User: Which surface of this transposase does the antibody Fv cover?

Target: MFICIGGDLDGEVVNNREGTFFKASEINSSKESTYNRQSYIIGENIYRFWLCAELTYAETTKIANDYLAQKHSYLS

Starting Fv: VH: QVQLKESGPGLVAPSQSLSITCTVSGFSASRFAFSWIRQPPGKGLEWLGVIESRGTTYYNSAFLSRLSISKDNSKSQVFLKMNSLQTDDTAIYYCVRDKLHGMDVWGAGTTVTVSS VL: DVLMTQTPLSLPVSLGDQASISCRSSQSLLDQFGFNLLEWYLQKPGQSPQLLIYKASNRASGVPDRFSGSGSGTDFTLKINRVEAEDLGLYYCFQTFTTDRTFGGGTKLEIK

Predicted complex (target, then binder):
Amino acid sequence: MFICIGGDLDGEVVNNREGTFFKASEINSSKESTYNRQSYIIGENIYRFWLCAELTYAETTKIANDYLAQKHSYLS
Amino acid sequence: QVQLKESGPGLVAPSQSLSITCTVSGFSASRFAFSWIRQPPGKGLEWLGVIESRGTTYYNSAFLSRLSISKDNSKSQVFLKMNSLQTDDTAIYYCVRDKLHGMDVWGAGTTVTVSS
Amino acid sequence: DVLMTQTPLSLPVSLGDQASISCRSSQSLLDQFGFNLLEWYLQKPGQSPQLLIYKASNRASGVPDRFSGSGSGTDFTLKINRVEAEDLGLYYCFQTFTTDRTFGGGTKLEIK
């Protein structure tokens, strides 16, 4: 899963991108946010997010942890 | 033209309060976190605190009792208030944009001198 | 609080030399995801600081590839492969692992 954290696409899933970076304007020209791919390895599981460059790492980590805690069941 | 500009009082008497305004231009203040950092004369950098994009604040524990950071997104301004100033609070005070990959935009700083 | 210790305090160089600056933290900066939450900043004479390195080893946008960061846990190094005149100034490491974020004491890179 490639969930966007923060910015114009917050909460949206963006699949089928090859790079580690994209601009929201590539999907919708009125959007301005930019995203960096982040993979988190926890045990044998890999969790992937698009982190908005506007937020701090601490802010994105808090939101990512909320997804992992609250939404983790959707992986099963 | 991404820019941060600090405006402060210059000279403050001991035991008084400091108020500094950071004016944000060229980007949306509501989307970003901002840190305040100071540098005493001839000394290193000291992190004071941060206001996150949604308004949550974290402060350096040494300043927790006398430091306040706030912002007004509609005016594109970030504020620092520090109470009970002493002479060792003399420093250059910086407003800084804080992002995913670190503190990328710094204001030029404003000098505050605490002296009787 | 995390104590950040930089060595040396002053580093005299000739232009073209390789420079190496050490930063040591009093506790590990490695987060639960395996990232080292350590940044490097340069303050050129008369200027505000500028970001060089984030997460210990990643160059910020526009930073020349002669700058490299390395290390993990408690021991970190900034290297400048071939020092240029615009590289002179004060270098600071900065940890963001704890809520009380802390700078190192600084290293002055200056001409011999």
């Amino acid at each position: 899963m490639f969930i966007c954290i923060g910015g114009d696409l917050d909460g949206e899933v963006v699949n089928n991108r090859e790079g580690t970076f994209f601009k929201a304007s590539e999907i919708n020209s009125s959007k301005e946010s930019t995203y960096n791919r982040q993979s988190y390895i926890i045990g044998e599981n890999i969790y992937r997010f698009w982190l908005c460059a506007e937020l701090t790492y601490a802010e994105t980590t808090k939101i990512a942890n909320d997804y992992l805690a609250q939404k983790h069941s959707y992986l099963s | 033209q991404v820019q941060l500009k600090e405006s402060g009082p210059g000279l403050v008497a001991p035991s008084q309060s400091l108020s500094i305004t950071c004016t944000v231009s060229g980007f949306s203040a509501s989307r970003f976190a901002f840190s305040w950092i100071r540098q005493p004369p001839g000394k290193g950098l000291e992190w004071l605190g941060v206001i996150e994009s949604r308004g949550t604040t974290y402060y350096n524990s040494a300043f927790l009792s006398r430091l306040s950071i706030s912002k007004d997104n509609s005016k594109s301004q970030v504020f620092l208030k520090m109470n009970s100033l002493q002479t060792d609070d003399t420093a250059i005070y910086y407003c800084v944009r804080d992002k995913l990959h670190g503190m990328d935009v710094w204001g030029a700083g404003t000098t505050v001198t605490v002296s009787s | 609080d995390v104590l950040m210790t930089q060595t040396p305090l002053s580093l005299p160089v000739s232009l073209g030399d390789q420079a190496s600056i050490s930063c040591r933290s009093s506790q590990s900066l490695l987060d639960q995801f395996g990232f080292n939450l350590l940044e490097w900043y340069l303050q050129k004479p008369g200027q505000s600081p500028q970001l060089l390195i984030y997460k210990a080893s990643n160059r910020a946008s526009g930073v020349p590839d002669r700058f490299s960061g390395s290390g993990s846990g408690t021991d970190f190094t900034l290297k400048i492969n071939r020092v240029e005149a615009e590289d002179l100034g004060l270098y600071y490491c900065f940890q963001t692992f704890t809520t009380d974020r802390t700078f190192g004491g600084g290293t002055k890179l200056e001409i011999k």

Advisor: It covers a helical face around Tyr57 and Glu59, strands bearing Asn36 and Tyr40, and loops including Asp8 and Glu54. Antibody residues are marked HC (heavy chain) or LC (light chain) and numbered sequentially along each; unmarked residues are the target's. Every structure and binding verdict here is computed rather than measured. Each candidate is built on and compared with the template, the best design so far.

User: Is HC R31N + HC E52N an upgrade or a downgrade?

Advisor: A large predicted downgrade. HC Arg31, in CDR-H1, gives up salt bridges to Asp8 and Glu54. In CDR-H2, HC Asn52 hydrogen-bonds to Glu59 but loses the Lys62 salt bridge. Losing these charge pairs may be the cost.

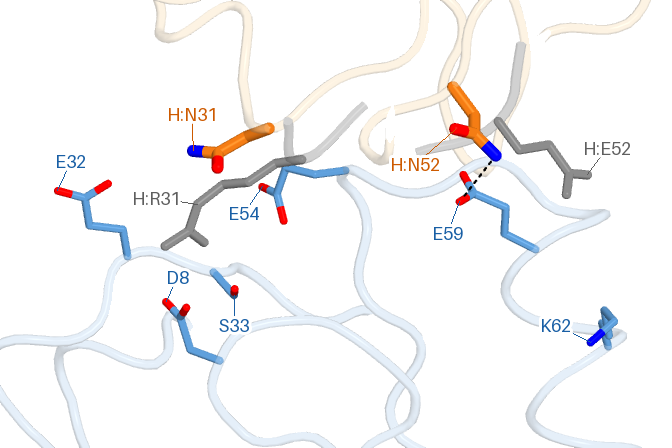
HC R31N and HC E52N near Asp8, Glu54, Glu59 and Lys62, with old side chains gray, new ones orange and target residues blue. Each close-up shows one of several predicted models, with close polar atoms joined by dashes; the discussion ignores those that don't recur across predictions.

User: I only have budget for improvements. Does HC R54D + HC D98I qualify?

Advisor: It qualifies; predicted binding rises, making this the template. HC Asp54 only grazes Glu59. In CDR-H3, HC Ile98 rests against Thr56 as aspartate did, plausibly sparing the cost of burying a charge. HC His101 gains a hydrogen bond to Asn36, while HC Arg31 trades Glu54 for Glu32. Neither mutation earns sole credit.

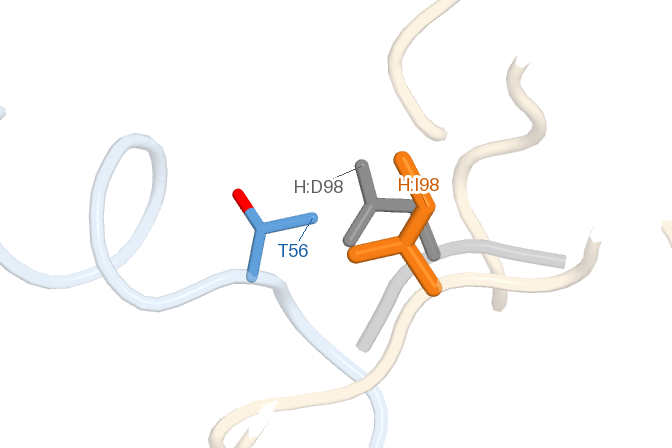
HC D98I beside Thr56.

User: Report the expected outcome of HC L100A + LC D31E.

Advisor: Likely impaired. HC Leu100, in CDR-H3, nestles among Asn36, Leu51, Ala53, Tyr57 and Thr60. Alanine keeps the backbone hydrogen bonds to Ala53 and Leu55 but sheds most of that packing, probably underfilling the site. LC Glu31 preserves the hydrogen bond to Tyr57.

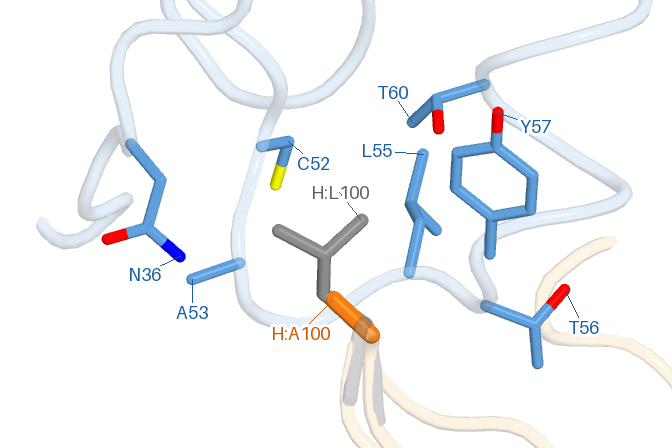
HC L100A amid Asn36, Ala53, Tyr57 and Thr60.

User: Should I worry about HC H101N + LC F33Y?

Advisor: Yes, binding is predicted to worsen. HC Asn101 lacks histidine's hydrogen bond to Asn36. In CDR-L1, LC Tyr33 keeps phenylalanine's contacts with Tyr40, Ile42 and Leu68, reaches Thr61 and hydrogen-bonds to Asn65. But LC Gln32 loses its own bond to Asn65, so the hydroxyl may merely displace a partner.

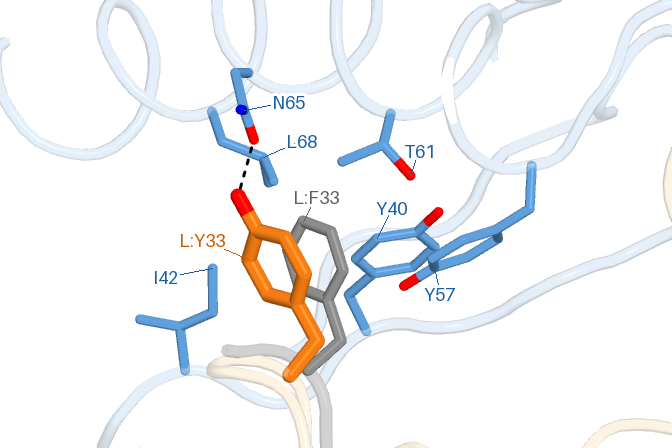
LC F33Y near Tyr40, Ile42, Asn65 and Leu68.

User: Upgrade or downgrade for HC R31Y + HC F32Y + HC L100F?

Advisor: A steep downgrade in the model. HC Tyr31 replaces salt bridges to Asp8 and Glu32 with packing and a hydrogen bond to Asp8. HC Tyr32 still meets Glu54. HC Phe100 loses Asn36 and Thr60, suggesting that a ring fits less well than leucine.

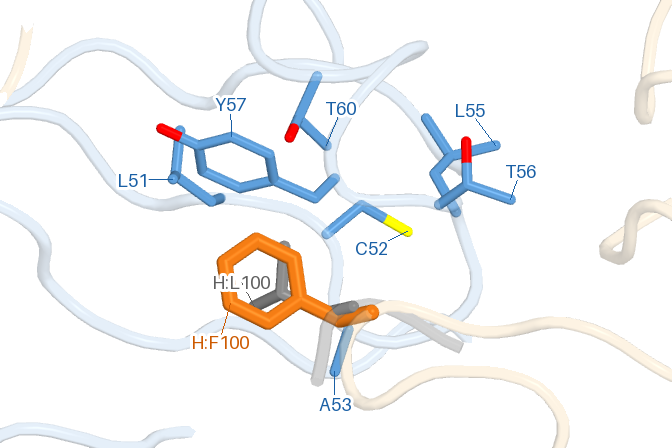
HC L100F near Leu51, Ala53, Tyr57 and Thr60.

User: Does HC A33M + LC K55Q merit my budget?

Advisor: It doesn't; predicted binding falls sharply, and the antibody cannot be placed reliably. HC Ala33 sits just beside Thr56 and Glu59, where methionine might crowd, and LC Lys55, in CDR-L2, lies against Tyr57. The cause remains uncertain.

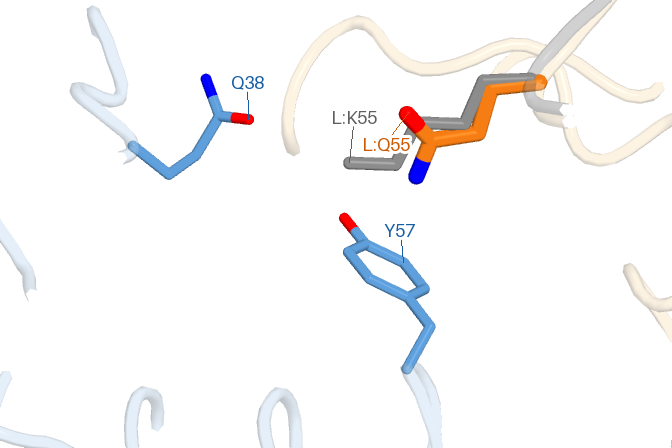
LC K55Q near Gln38 and Tyr57, with the variant overlaid on the template's pose.

User: What is expected of HC R31Y + HC L100V?

Advisor: Likely severely impaired, with no trustworthy binding geometry. Tyrosine cannot supply HC Arg31's charge for Asp8 and Glu32, and valine has less reach than HC Leu100 toward Leu51 and Thr60. Either could matter.

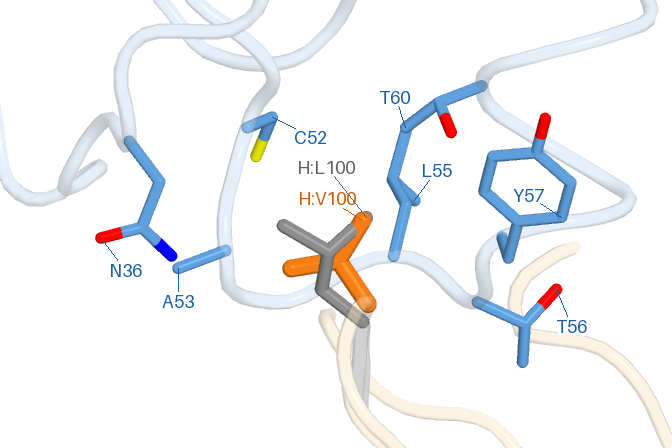
HC L100V near Asn36, Ala53, Tyr57 and Thr60.

User: Might HC S28K + HC S53T wreck binding?

Advisor: No, it is predicted to enhance it, and becomes the template. HC Ser28, in CDR-H1, has no lasting contact, whereas lysine forms a salt bridge with Glu32. HC Thr53 retains serine's hydrogen bonding to Glu59 and, with its extra methyl, adds packing against Leu55 and Glu59. Both plausibly help.

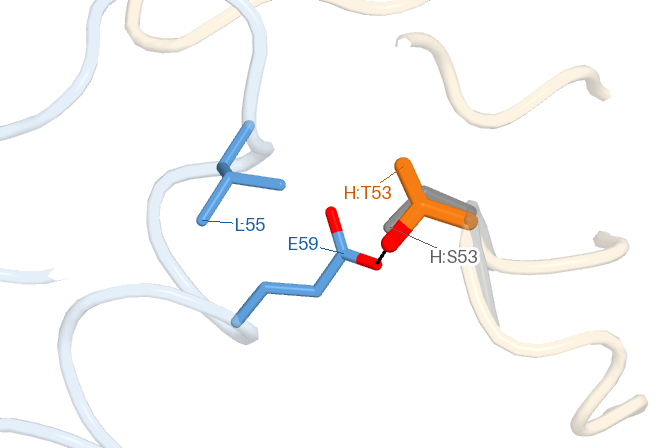
HC S53T beside Leu55 and Glu59.

User: Is HC E52L + LC F33Y + LC F35I a step up or down?

Advisor: A long step down, by prediction. HC Leu52 stays against Glu59 but drops the Lys62 salt bridge. At LC position 35, isoleucine meets Tyr57 instead of phenylalanine's Gln38 and Tyr40. LC Tyr33 again takes Asn65 from LC Gln32, and HC Leu100 loses Thr60. Blame cannot be assigned from this alone.

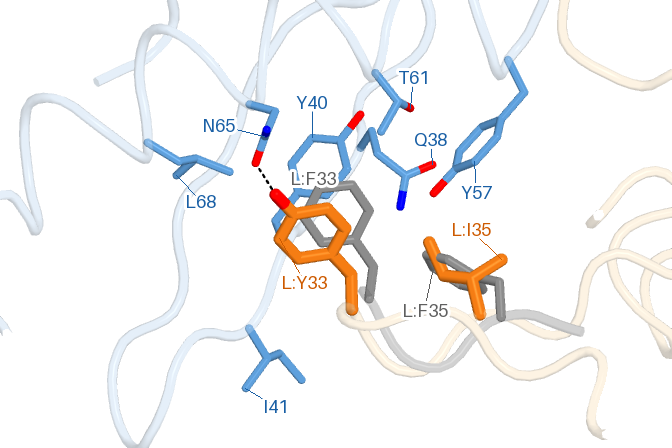
LC F33Y and LC F35I near Gln38, Tyr40, Tyr57 and Asn65.

User: Is HC E52L + HC H101N + LC F33Y worth funding?

Advisor: No; expected binding drops greatly. The pose shifts, moving HC Leu52 from Glu59 to Tyr74 and leaving HC Asn101 and LC Tyr33 without stable partners. The lost grip on Tyr40, Ile42 and Leu68 probably hurts.

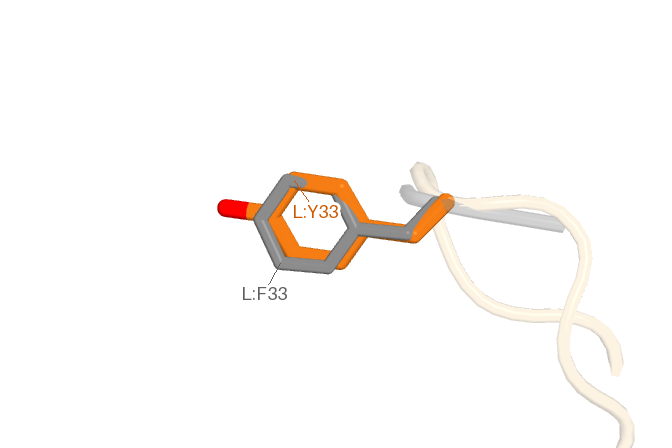
LC F33Y, with the template overlaid on the new pose and no target residue close enough to draw.

User: Give the forecast for HC Y58I + LC D31N + LC F33I.

Advisor: Likely much impaired, and no dependable complex emerges. In the template, HC Tyr58 only brushes Lys62, LC Asp31 hydrogen-bonds to Tyr57, and LC Phe33 covers Tyr40, Ile42 and Leu68. Isoleucine may cover that hydrophobic patch poorly, though this is conjecture.

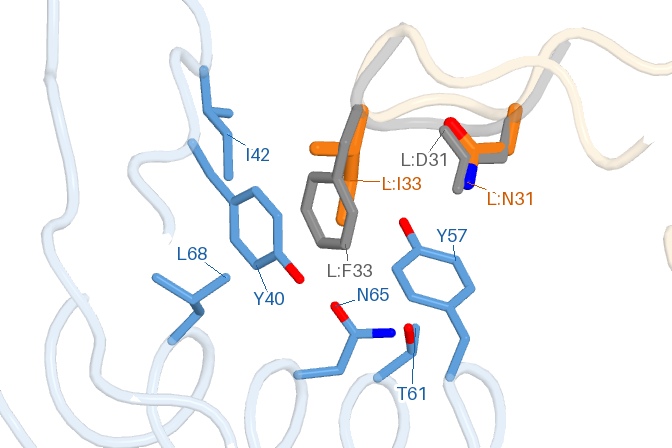
LC F33I and LC D31N near Tyr40, Ile42, Tyr57 and Leu68, with the variant overlaid on the template's pose.

User: Is HC I98V + LC F33Y cause for concern?

Advisor: Yes, modelled binding weakens. HC Val98 still touches Thr56. LC Tyr33 bonds to Asn65 at LC Gln32's expense, and LC Phe35 swaps Tyr40 for Tyr57. The hydroxyl may be unsettling its loop.

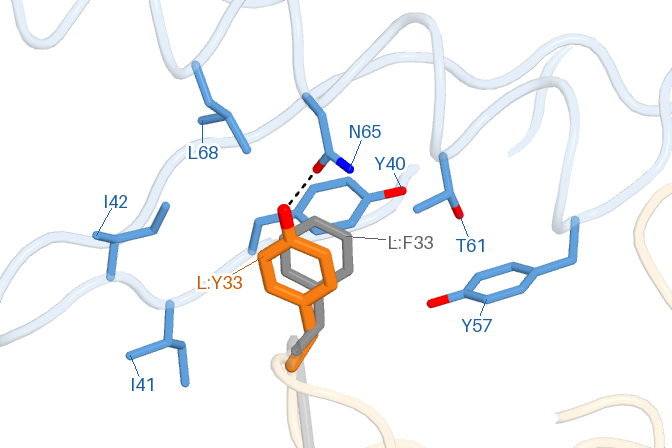
LC F33Y among Tyr40, Ile42, Tyr57 and Asn65.

User: Would HC E52L + HC I98V be an upgrade or a downgrade?

Advisor: Neither; a predicted sideways move. Valine keeps the Thr56 contact. Leucine forfeits the Lys62 salt bridge but removes a negative charge beside Glu59, and these may cancel. Tolerance of valine here points toward LC F33Y as the previous candidate's problem.

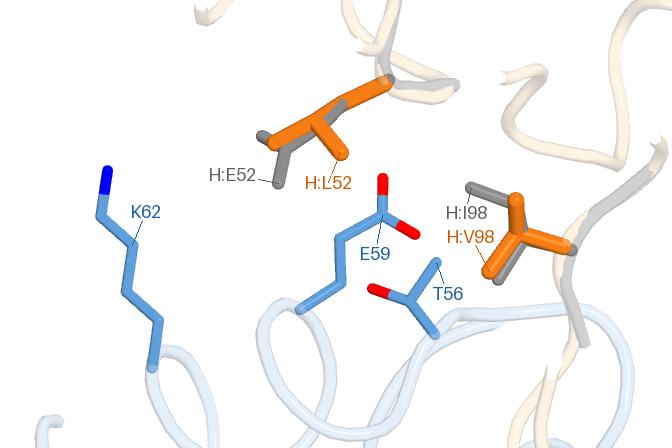
HC E52L and HC I98V near Thr56, Glu59 and Lys62.

User: Does HC E52G + LC F33M + LC K55Q make the funding cut?

Advisor: It doesn't; computed binding goes down. HC Gly52 hardly reaches Glu59 and loses Lys62, LC Met33 keeps Tyr40 and Ile42 but loses Leu68, and LC Gln55 only skims Tyr57. LC Gln32 also releases Asn65. Thinner packing is a plausible explanation.

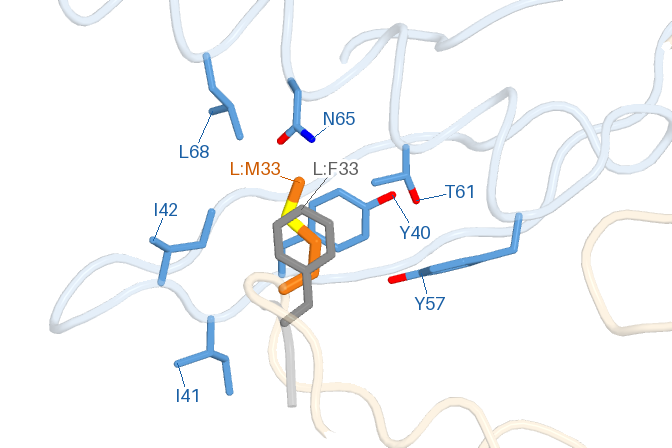
LC F33M near Tyr40, Ile42 and Leu68.

User: State the outlook for HC E52L + LC F35I + LC R101Q.

Advisor: Likely improved, so it becomes the template. HC Leu52 meets Glu59 without charge repulsion, though it lacks the Lys62 bridge. LC Ile35 trades Gln38 and Tyr40 for Tyr57, which LC Asp31 now also presses against. In CDR-L3, glutamine drops arginine's faint contact with Ala58. The first two mutations fare badly with LC F33Y, so keeping phenylalanine may matter, or LC R101Q may help in ways the contacts don't reveal.

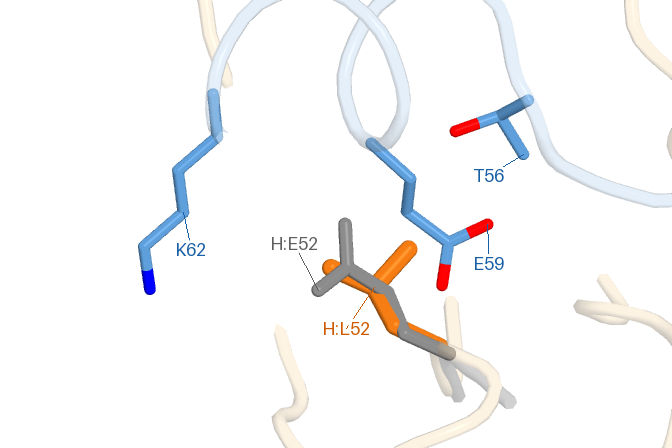
HC E52L near Thr56, Glu59 and Lys62.

User: Should HC L100H + LC L37Y make me nervous?

Advisor: Yes, binding is predicted to worsen greatly. HC His100 keeps the backbone bonds and hydrogen-bonds to Thr60, but loses Asn36 and puts a polar ring in largely hydrophobic surroundings. LC Tyr37 touches Tyr57 as leucine does, while LC Asp31 loses its packing there. Polarity or added bulk could be responsible.

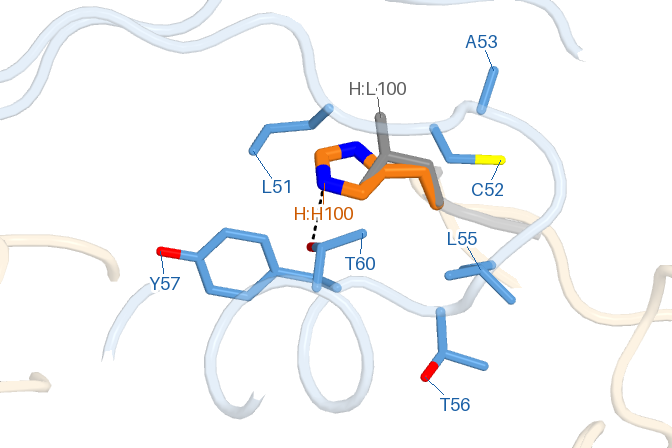
HC L100H near Leu51, Ala53, Tyr57 and Thr60.

User: Which design comes out best?

Advisor: The one carrying HC S28K + HC E52L + HC S53T + HC R54D + HC D98I + LC F35I + LC R101Q. It is predicted to bind far better than the start, with a confidently modelled interface.

Final Fv: VH: QVQLKESGPGLVAPSQSLSITCTVSGFKASRFAFSWIRQPPGKGLEWLGVILTDGTTYYNSAFLSRLSISKDNSKSQVFLKMNSLQTDDTAIYYCVRIKLHGMDVWGAGTTVTVSS VL: DVLMTQTPLSLPVSLGDQASISCRSSQSLLDQFGINLLEWYLQKPGQSPQLLIYKASNRASGVPDRFSGSGSGTDFTLKINRVEAEDLGLYYCFQTFTTDQTFGGGTKLEIK

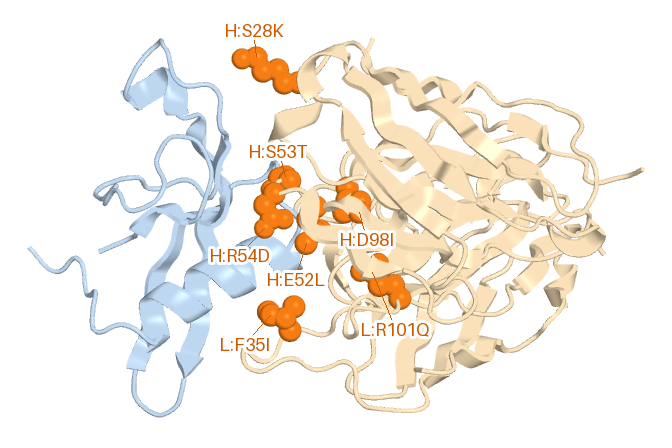
The final complex, with the target pale blue, the antibody pale orange and mutated side chains as orange spheres.

User: What does this target want from a binder?

Advisor: The predictions favor leucine at HC 100, between Leu51, Tyr57 and Thr60, with its backbone bonded to Ala53 and Leu55. They favor phenylalanine at LC 33 over Tyr40, Ile42 and Leu68, leaving Asn65 to LC Gln32. Tyr57 is best surrounded by LC Asp31, Ile35, Leu37 and Lys55.

Acidic Asp8 and Glu32 suit positive side chains, HC Arg31 and HC Lys28. Glu59 suits a small hydroxyl residue at HC 53 and accepts leucine at HC 52, while Thr56 suits a branched hydrophobic residue at HC 98.

Avoid shrinking HC Leu100 or giving it a ring, neutralizing HC Arg31, or replacing LC Phe33, even with tyrosine for an extra hydrogen bond. Since every candidate combines mutations, these single-position preferences remain inferences.